# Editing an antibody Fv against a TPR repeat protein from Chthoniobacter flavus

Target: MSELDLIITVDTAVAHLAGAMGKRVWTLLPFVPDWRWGLHGDTTPWYPTMRLFRQKSAGDWEEVIERVRAELQAWASEGGGNS

Starting heavy (HC) and light (LC) chains, each numbered sequentially: VH: QVQLVQSGAEVKKPGSSVKVSCKASGGSFAIFPHSWVRQAPGQGLEWMGWIFPIFGTENYAQKFQGRVIITADESSNTAYMELNSLKSEDTAVYYCAKGDDFVFIVRRRSVSFYPFIWGQGTMVTVSS VL: DIVLTQTPLSLPVSLGDQASISCRSSQSLDDSGIGPGLHWYLQKPGQSPKLLIYKASNRESGVPDRFSGSGSGTDFTLKISRVEAEDLGVYFCSQNVFDTDDTFGAGTKLELK

Folding the sequences together gives this model.
Amino acid sequence: MSELDLIITVDTAVAHLAGAMGKRVWTLLPFVPDWRWGLHGDTTPWYPTMRLFRQKSAGDWEEVIERVRAELQAWASEGGGNS
Amino acid sequence: QVQLVQSGAEVKKPGSSVKVSCKASGGSFAIFPHSWVRQAPGQGLEWMGWIFPIFGTENYAQKFQGRVIITADESSNTAYMELNSLKSEDTAVYYCAKGDDFVFIVRRRSVSFYPFIWGQGTMVTVSS
Amino acid sequence: DIVLTQTPLSLPVSLGDQASISCRSSQSLDDSGIGPGLHWYLQKPGQSPKLLIYKASNRESGVPDRFSGSGSGTDFTLKISRVEAEDLGVYFCSQNVFDTDDTFGAGTKLELK
């Protein structure tokens, strides 16, 4: 698996594994997440290669979708994802 | 909470095509992957493919490659499955199903997920 | 494709009995350390399948604790400690191991004697 590839997940166990391995991962979090993710911010000291995409209100994934889509376009423009 | 409502039953002739719809309500659509699975009368379940709307990516089971087209319309929260060149052995109930947990690898366009919520099914009968 | 073999195909029971259903895979379902890619569904007559157990042993929300799943590698088991009338129907195992076509077992019909 290429170090430059991107993993996107809502699965907390997979996010922790990928982050611990130093993989690039975007973790999508519910409004009230597991305590290890904290309540705000888009990074974590646990995993330097991880970005957090948090729901801003319970049940609202639509706002998260728009942020993920924008960031994915930016990631692709930087040459990070095309194969 | 989330409900998947599929289009109504269809009767088709061999050689024709069918397009089944699956509308999601009560929850988010595009951020989750969706599967299509069919079940012939008295038979087991057969996976046809998946679509991941936010990433514009789909994959088809080898058996259906070239005959199936899976699409999504985010504005209507609706997934579609079109099966072409119908044969009598395509007579089945066709289900859509939504994932919940997933792992997506962007460059590989690979996802791991399992069906969580299922539509009510759509009976497609192919007879001459 | 990964072949899932369920045994038995038909399992007659009395209410209150213990029931056990086996799913055997043609290759390991250990999915790159993210847990076994093996899941269990119940399909009641005239209904869509419903998820019972995910990743071999995790009960889905709302599933009674009389259901338990176990196993790893190629051998998996679903157990029902005390069968109730609402448990009758066809049980399917499924796999969604990363980078493979999804497959299902043939099903096990749990029915009254």

The structures and binding effects described here, however plausible, are computed rather than measured.

## HC F102W

Is HC F102W likely to harm binding?

Result: No, it is likely beneficial, and this design becomes the current lead. In CDR-H3, tryptophan keeps phenylalanine's contacts with target I8, T9 and V10, including a backbone hydrogen bond to T9, and also reaches target L28. The larger ring probably fills this hydrophobic patch better. Elsewhere, CDR-H2 gains backbone hydrogen bonds to target R69, while LC K55 loses its salt bridge to target D11.

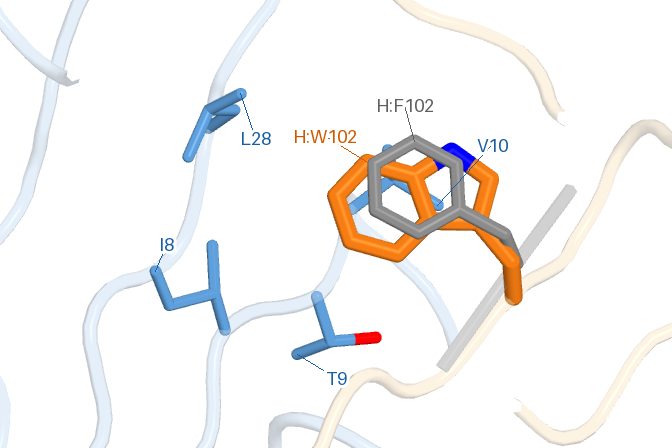
HC F102W beside target I8, T9, V10 and L28, with the old side chain gray, the new one orange and target residues blue. Only one of the repeated predictions is pictured each time, with dashes for its possible hydrogen bonds; the text goes by what most predictions agree on, which may be fewer bonds.

## HC W102Y

Could HC W102Y cost the binder some of its grip?

Result: Yes, the predicted grip loosens greatly. Tyrosine keeps the hydrogen bond to target T9 but no longer rests against T9 or L28, and the CDR-H2 bonds to target R69 disappear. Like phenylalanine, it seems too small for this patch.

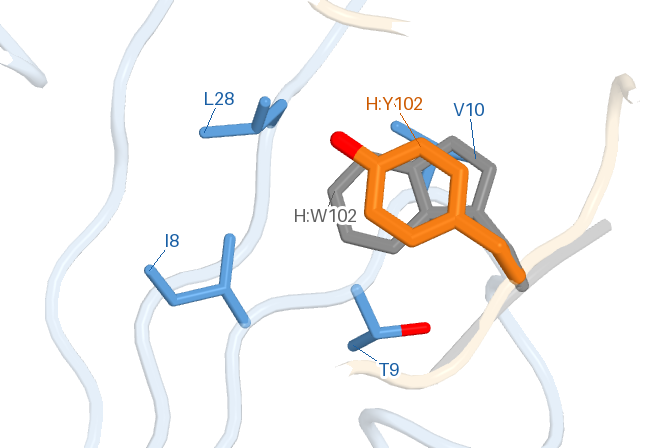
HC W102Y with target I8, T9, V10 and L28.

## HC F55A, W102R and I105V

Up, down or flat: how do HC F55A, W102R and I105V affect predicted binding?

Result: Far down. No reliable bound arrangement emerges, so the new contacts are unknown. The edits remove the CDR-H2 ring that meets target I8 and L72, put a charge where tryptophan fills a hydrophobic patch, and trim a side chain beside target D5. Losing both rings is a plausible cause.

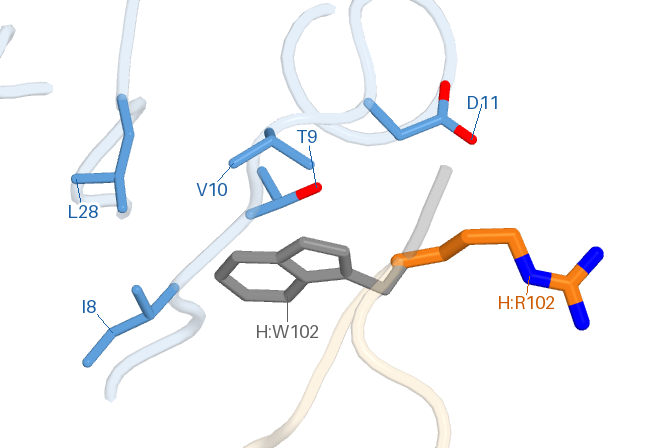
HC W102R with target I8, T9, V10, D11 and L28.

## HC F104L

Briefly: HC F104L and binding?

Result: The edit is predicted to impair it. Leucine preserves this CDR-H3 position's main-chain hydrogen bond with target I8 and even adds side-chain contact there. However, HC S28, I31 and P53 lose contacts with target W61, L28 and R69, respectively. The ring may help position the neighboring loops.

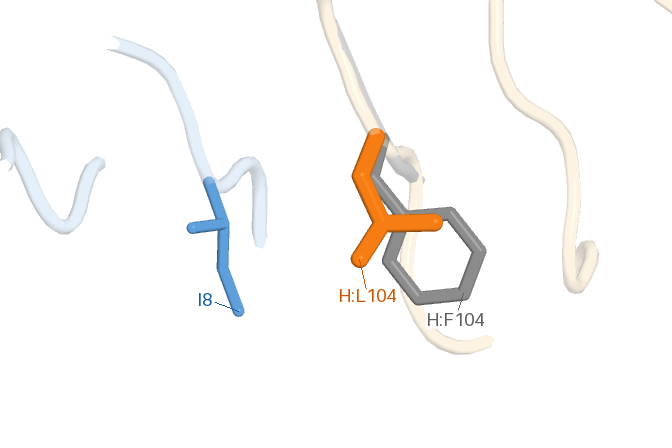
HC F104L with target I8.

## HC V103I, F104N and R108W

Do HC V103I, F104N and R108W give better affinity than the current lead has?

Result: No, far poorer predicted affinity. The binder settles differently: HC I103 leaves target V14 and takes over the main-chain bond with target I8, while HC N104 moves against target I7. HC W108 trades a bond to target D5 for target L72, Q73 and A76. CDR-H3 appears to slip out of register along the target strand.

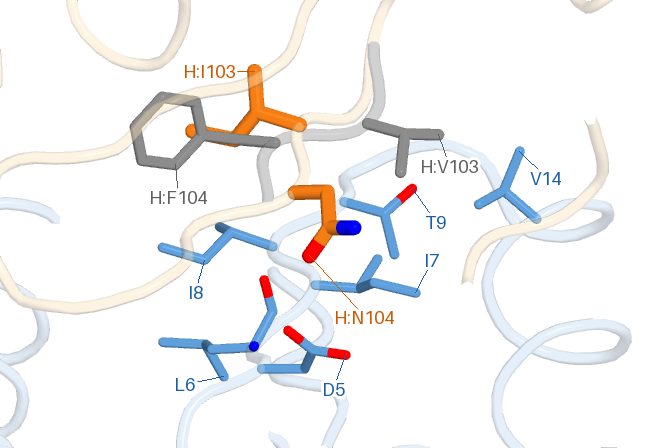
HC V103I and F104N with target D5, L6, I7, I8, T9 and V14.

## HC I54Q

What happens to binding if we go with HC I54Q?

Result: Little changes in the prediction, so the current lead stays. In CDR-H2, glutamine gives up target V68 but still touches target I65 and adds a hydrogen bond to its backbone. The bond to target R69 survives. The polar gain may offset the hydrophobic loss.

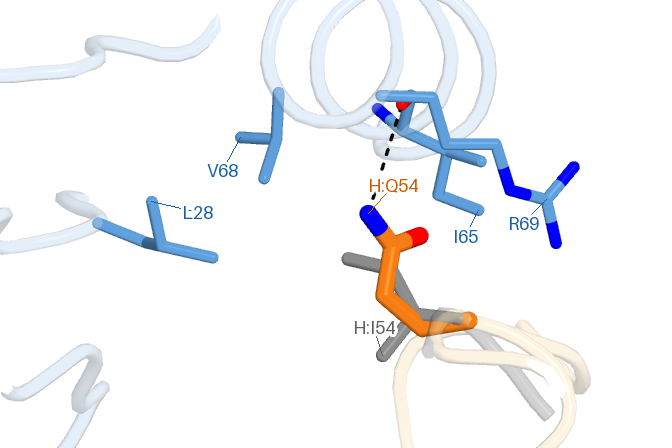
HC I54Q with target L28, I65, V68 and R69.

## HC R108N

Is HC R108N likely to harm binding?

Result: No, it is likely neutral, and it is not kept. The CDR-H3 backbone bond from this position to target D5 goes, and asparagine finds no lasting partner. HC I105 also loses target M1. These peripheral contacts apparently contribute little.

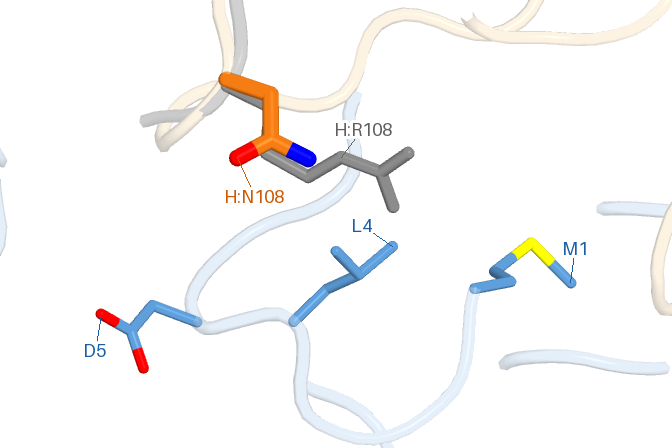
HC R108N with target M1, L4 and D5.

## HC F104I

Could HC F104I cost the binder some of its grip?

Result: Yes, the modelled grip loosens. The main-chain bond with target I8 holds, but, as with leucine, HC I31 loses target L28 and HC P53 loses target R69. Hydrophobicity alone seems insufficient here, which suggests that the ring's shape matters.

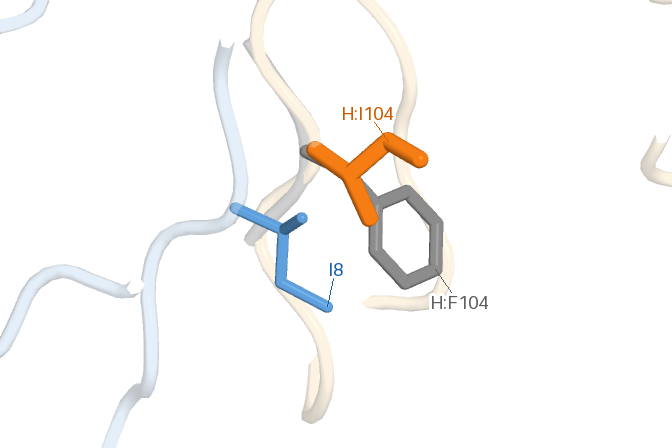
HC F104I with target I8.

## HC I31L, V106T and R107Q

Up, down or flat: how do HC I31L, V106T and R107Q affect predicted binding?

Result: Flat, so the current lead stays. In CDR-H1, HC L31 keeps target W61 and I65 but loses target L28. In CDR-H3, HC T106 gives up target L72 and W75 while adding a hydrogen bond to the backbone of target L6. HC Q107 stays against target D5 but loses the bonds to D5 and G80. Threonine's new bond may partly compensate for these losses.

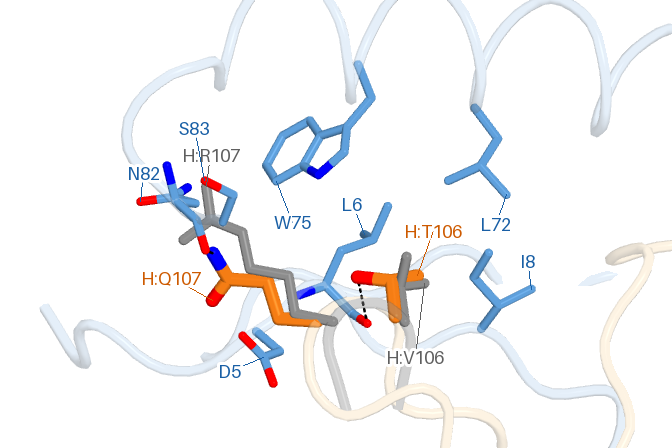
HC V106T and R107Q with target D5, L6, I8, L72, W75, N82 and S83.

## HC I54L and F104Y, LC I34L

Briefly: HC I54L, HC F104Y and LC I34L, and binding?

Result: Together they are predicted to improve it, and this design becomes the current lead. HC L54 keeps target I65 and R69 but loses V68. HC Y104 retains an aromatic ring and the main-chain bond with target I8. In CDR-L1, LC L34 meets target V14 just as isoleucine does. These contacts do not explain the gain, and no single edit can be credited.

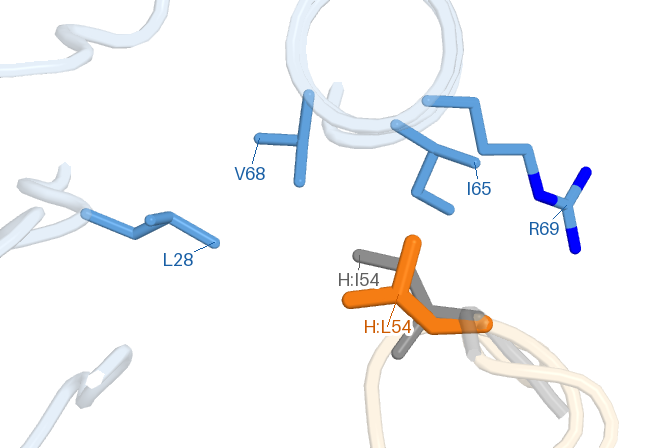
HC I54L with target L28, I65, V68 and R69.

## HC D101G

Does HC D101G give better affinity than the current lead has?

Result: No, poorer predicted affinity. This CDR-H3 aspartate lies against target D11 despite their like charges. Glycine removes that repulsion but also most of the contact. The lost packing, or a more flexible loop, may outweigh the electrostatic relief.

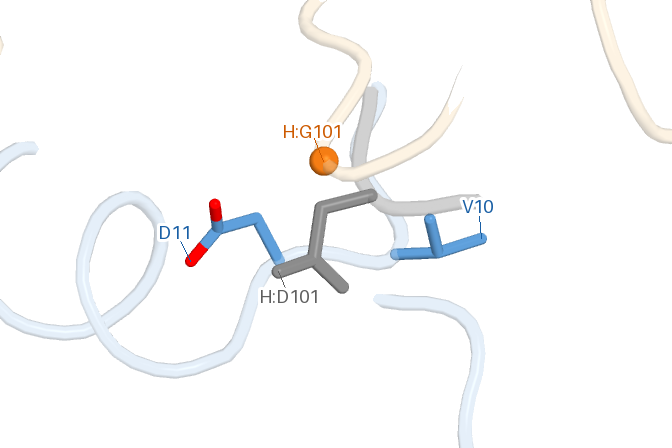
HC D101G with target V10 and D11.

## HC S28N, L54K and I105P

What happens to binding if we go with HC S28N, L54K and I105P?

Result: It is expected to get much weaker. HC K54 forms a salt bridge with target E62 but loses the backbone bond to target R69. In CDR-H1, HC N28 only grazes target W61, where serine fits closely, and HC P105 similarly loosens contact with target D5. Proline may distort the stretch of CDR-H3 that pairs with the target strand, though its effect is not isolated.

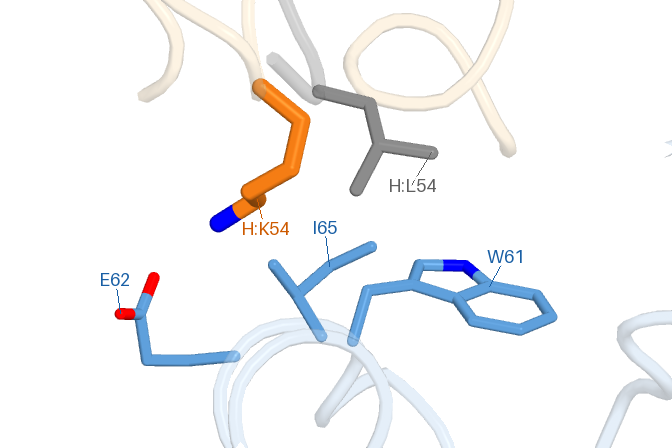
HC L54K with target W61, E62 and I65, the old binder overlaid on the new pose.

## HC A30F, I31F and F55R

Are HC A30F, I31F and F55R likely to harm binding?

Result: Yes, they are likely harmful. In CDR-H1, HC F30 loses even alanine's faint contact with target I65 and R69, while HC F31 swaps target L28 for V10. HC R55 keeps target L72 but loses I8. The binder repositions, breaking the salt bridge from framework HC E74 to target R69. Added bulk and a charge on a hydrophobic surface could both contribute.

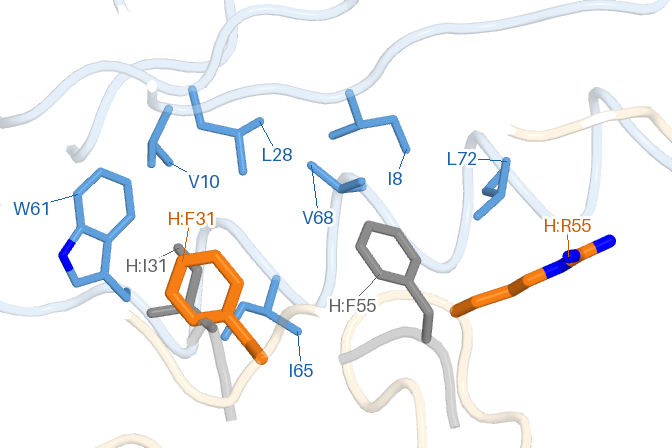
HC I31F and F55R with target I8, V10, L28, W61, I65, V68 and L72.

## HC I31M

Could HC I31M cost the binder some of its grip?

Result: No, the predicted grip stays about as before, and the edit is not kept. Methionine meets target L28, W61 and I65, as isoleucine does. A flexible hydrophobic side chain appears to suit this patch equally well.

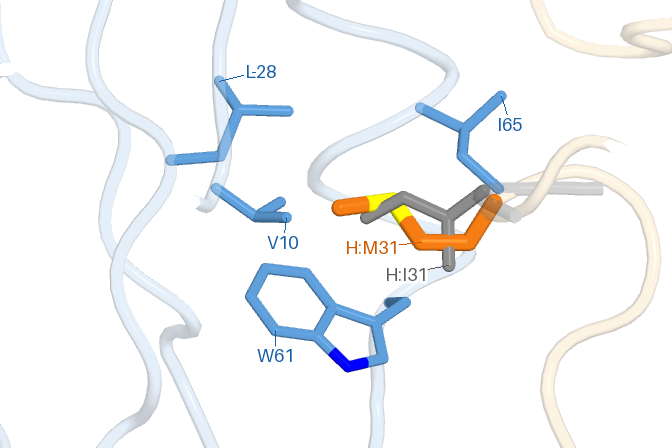
HC I31M with target V10, L28, W61 and I65.

## HC L54Y, D101Y and R107Q

Up, down or flat: how do HC L54Y, D101Y and R107Q affect predicted binding?

Result: Down. HC Y54 extends from target I65 to lie against V68 and R69, and HC Y101 touches target D11 without repelling it. HC Q107 exchanges hydrogen bonds to target D5 and G80 for bonds to the L4 and L6 backbone. However, HC P53 and E74 both lose their links to target R69, which may outweigh the new contacts.

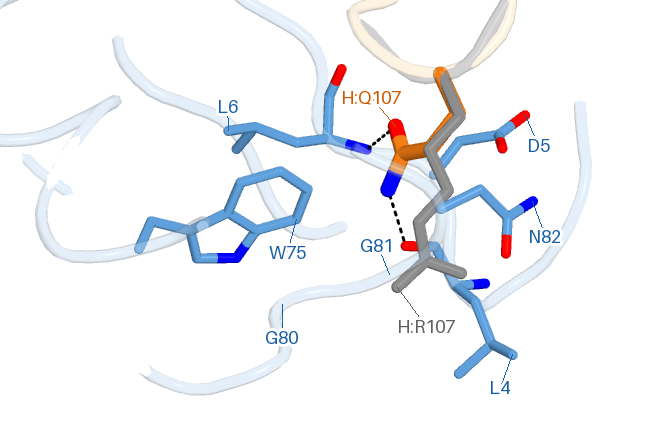
HC R107Q with target L4, D5, L6, W75, G80, G81 and N82.

## HC I105S

Briefly: HC I105S and binding?

Result: No real effect is predicted, so the current lead stays. Serine hydrogen-bonds to target D5, where isoleucine simply rests against it, and HC R107 loses its bond to target G80. A small polar residue seems acceptable beside this acidic loop.

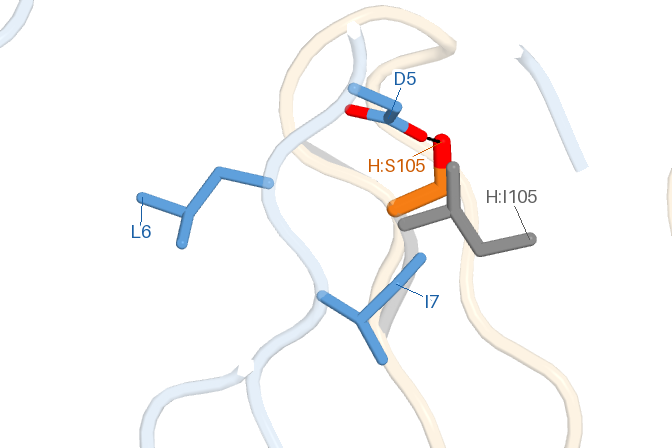
HC I105S with target D5, L6 and I7.

## HC I31M, F32Y and V103L

Do HC I31M, F32Y and V103L give better affinity than the current lead has?

Result: No, about equal predicted affinity, and they are not kept. HC M31 again preserves isoleucine's contacts. HC Y32 brushes target W61, where phenylalanine has no stable contact, and HC L103 adds target I7 and T9 to V14. These conservative edits seem to fit without adding much.

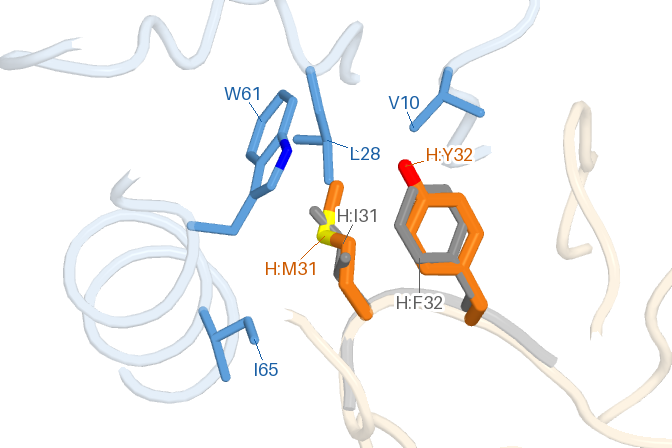
HC I31M and F32Y with target V10, L28, W61 and I65.

## HC S28D, V103I and Y104R

What happens to binding if we go with HC S28D, V103I and Y104R?

Result: It is expected to get much weaker. HC D28 leaves target W61. HC R104 forms a salt bridge with target D5, while HC I103 leaves target V14 and takes over the main-chain bond with target I8. As the binder moves, HC F55 and W102 both lose I8. The slip resembles the earlier one, which also combines HC V103I with loss of the ring at 104, so either could be responsible.

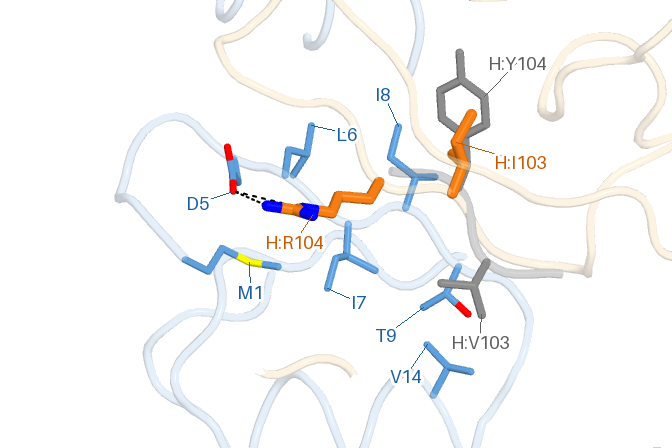
HC V103I and Y104R with target M1, D5, L6, I7, I8, T9 and V14.

## The final design

The best design carries HC I54L, F102W and F104Y and LC I34L. It is predicted to bind far better than the start, and its interface is modelled with confidence.

Final sequence: VH: QVQLVQSGAEVKKPGSSVKVSCKASGGSFAIFPHSWVRQAPGQGLEWMGWIFPLFGTENYAQKFQGRVIITADESSNTAYMELNSLKSEDTAVYYCAKGDDWVYIVRRRSVSFYPFIWGQGTMVTVSS VL: DIVLTQTPLSLPVSLGDQASISCRSSQSLDDSGLGPGLHWYLQKPGQSPKLLIYKASNRESGVPDRFSGSGSGTDFTLKISRVEAEDLGVYFCSQNVFDTDDTFGAGTKLELK

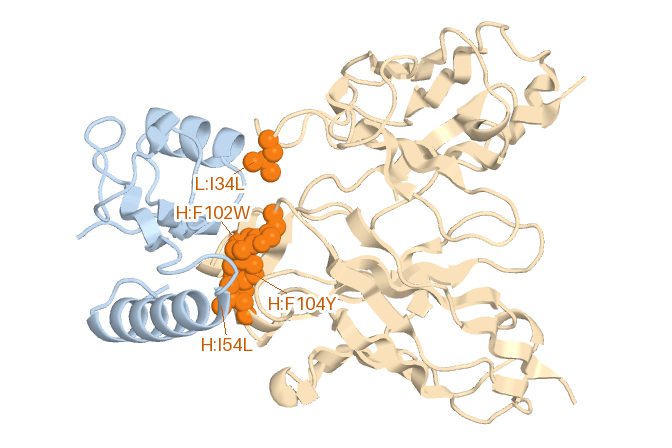
The whole final complex, with the target pale blue, the binder pale orange and side chains that differ from the start as orange spheres.

## What this target wants from a binder

The predictions favor a CDR-H3 that pairs with the target strand, with main-chain bonds from HC 106, 104 and 102 to target L6, I8 and V10. They prefer tryptophan at HC 102, where it reaches target L28, and an aromatic ring at HC 104.

Around this core, the favored designs cover hydrophobic surface: isoleucine or methionine at HC 31 against target L28, W61 and I65, phenylalanine at HC 55 against target I8 and L72, and aliphatic residues at HC 103 and LC 34 against target V14. They also keep target R69 engaged through the CDR-H2 backbone and HC E74. HC 54, 105 and 108 each tolerate a polar replacement.

The predictions disfavor smaller rings at HC 102, non-aromatic residues at HC 104 and glycine at HC 101. Combinations that put arginine at HC 55 or 102, or proline at HC 105, also fare poorly, as do those that gain a salt bridge while giving up hydrophobic contact with target I8.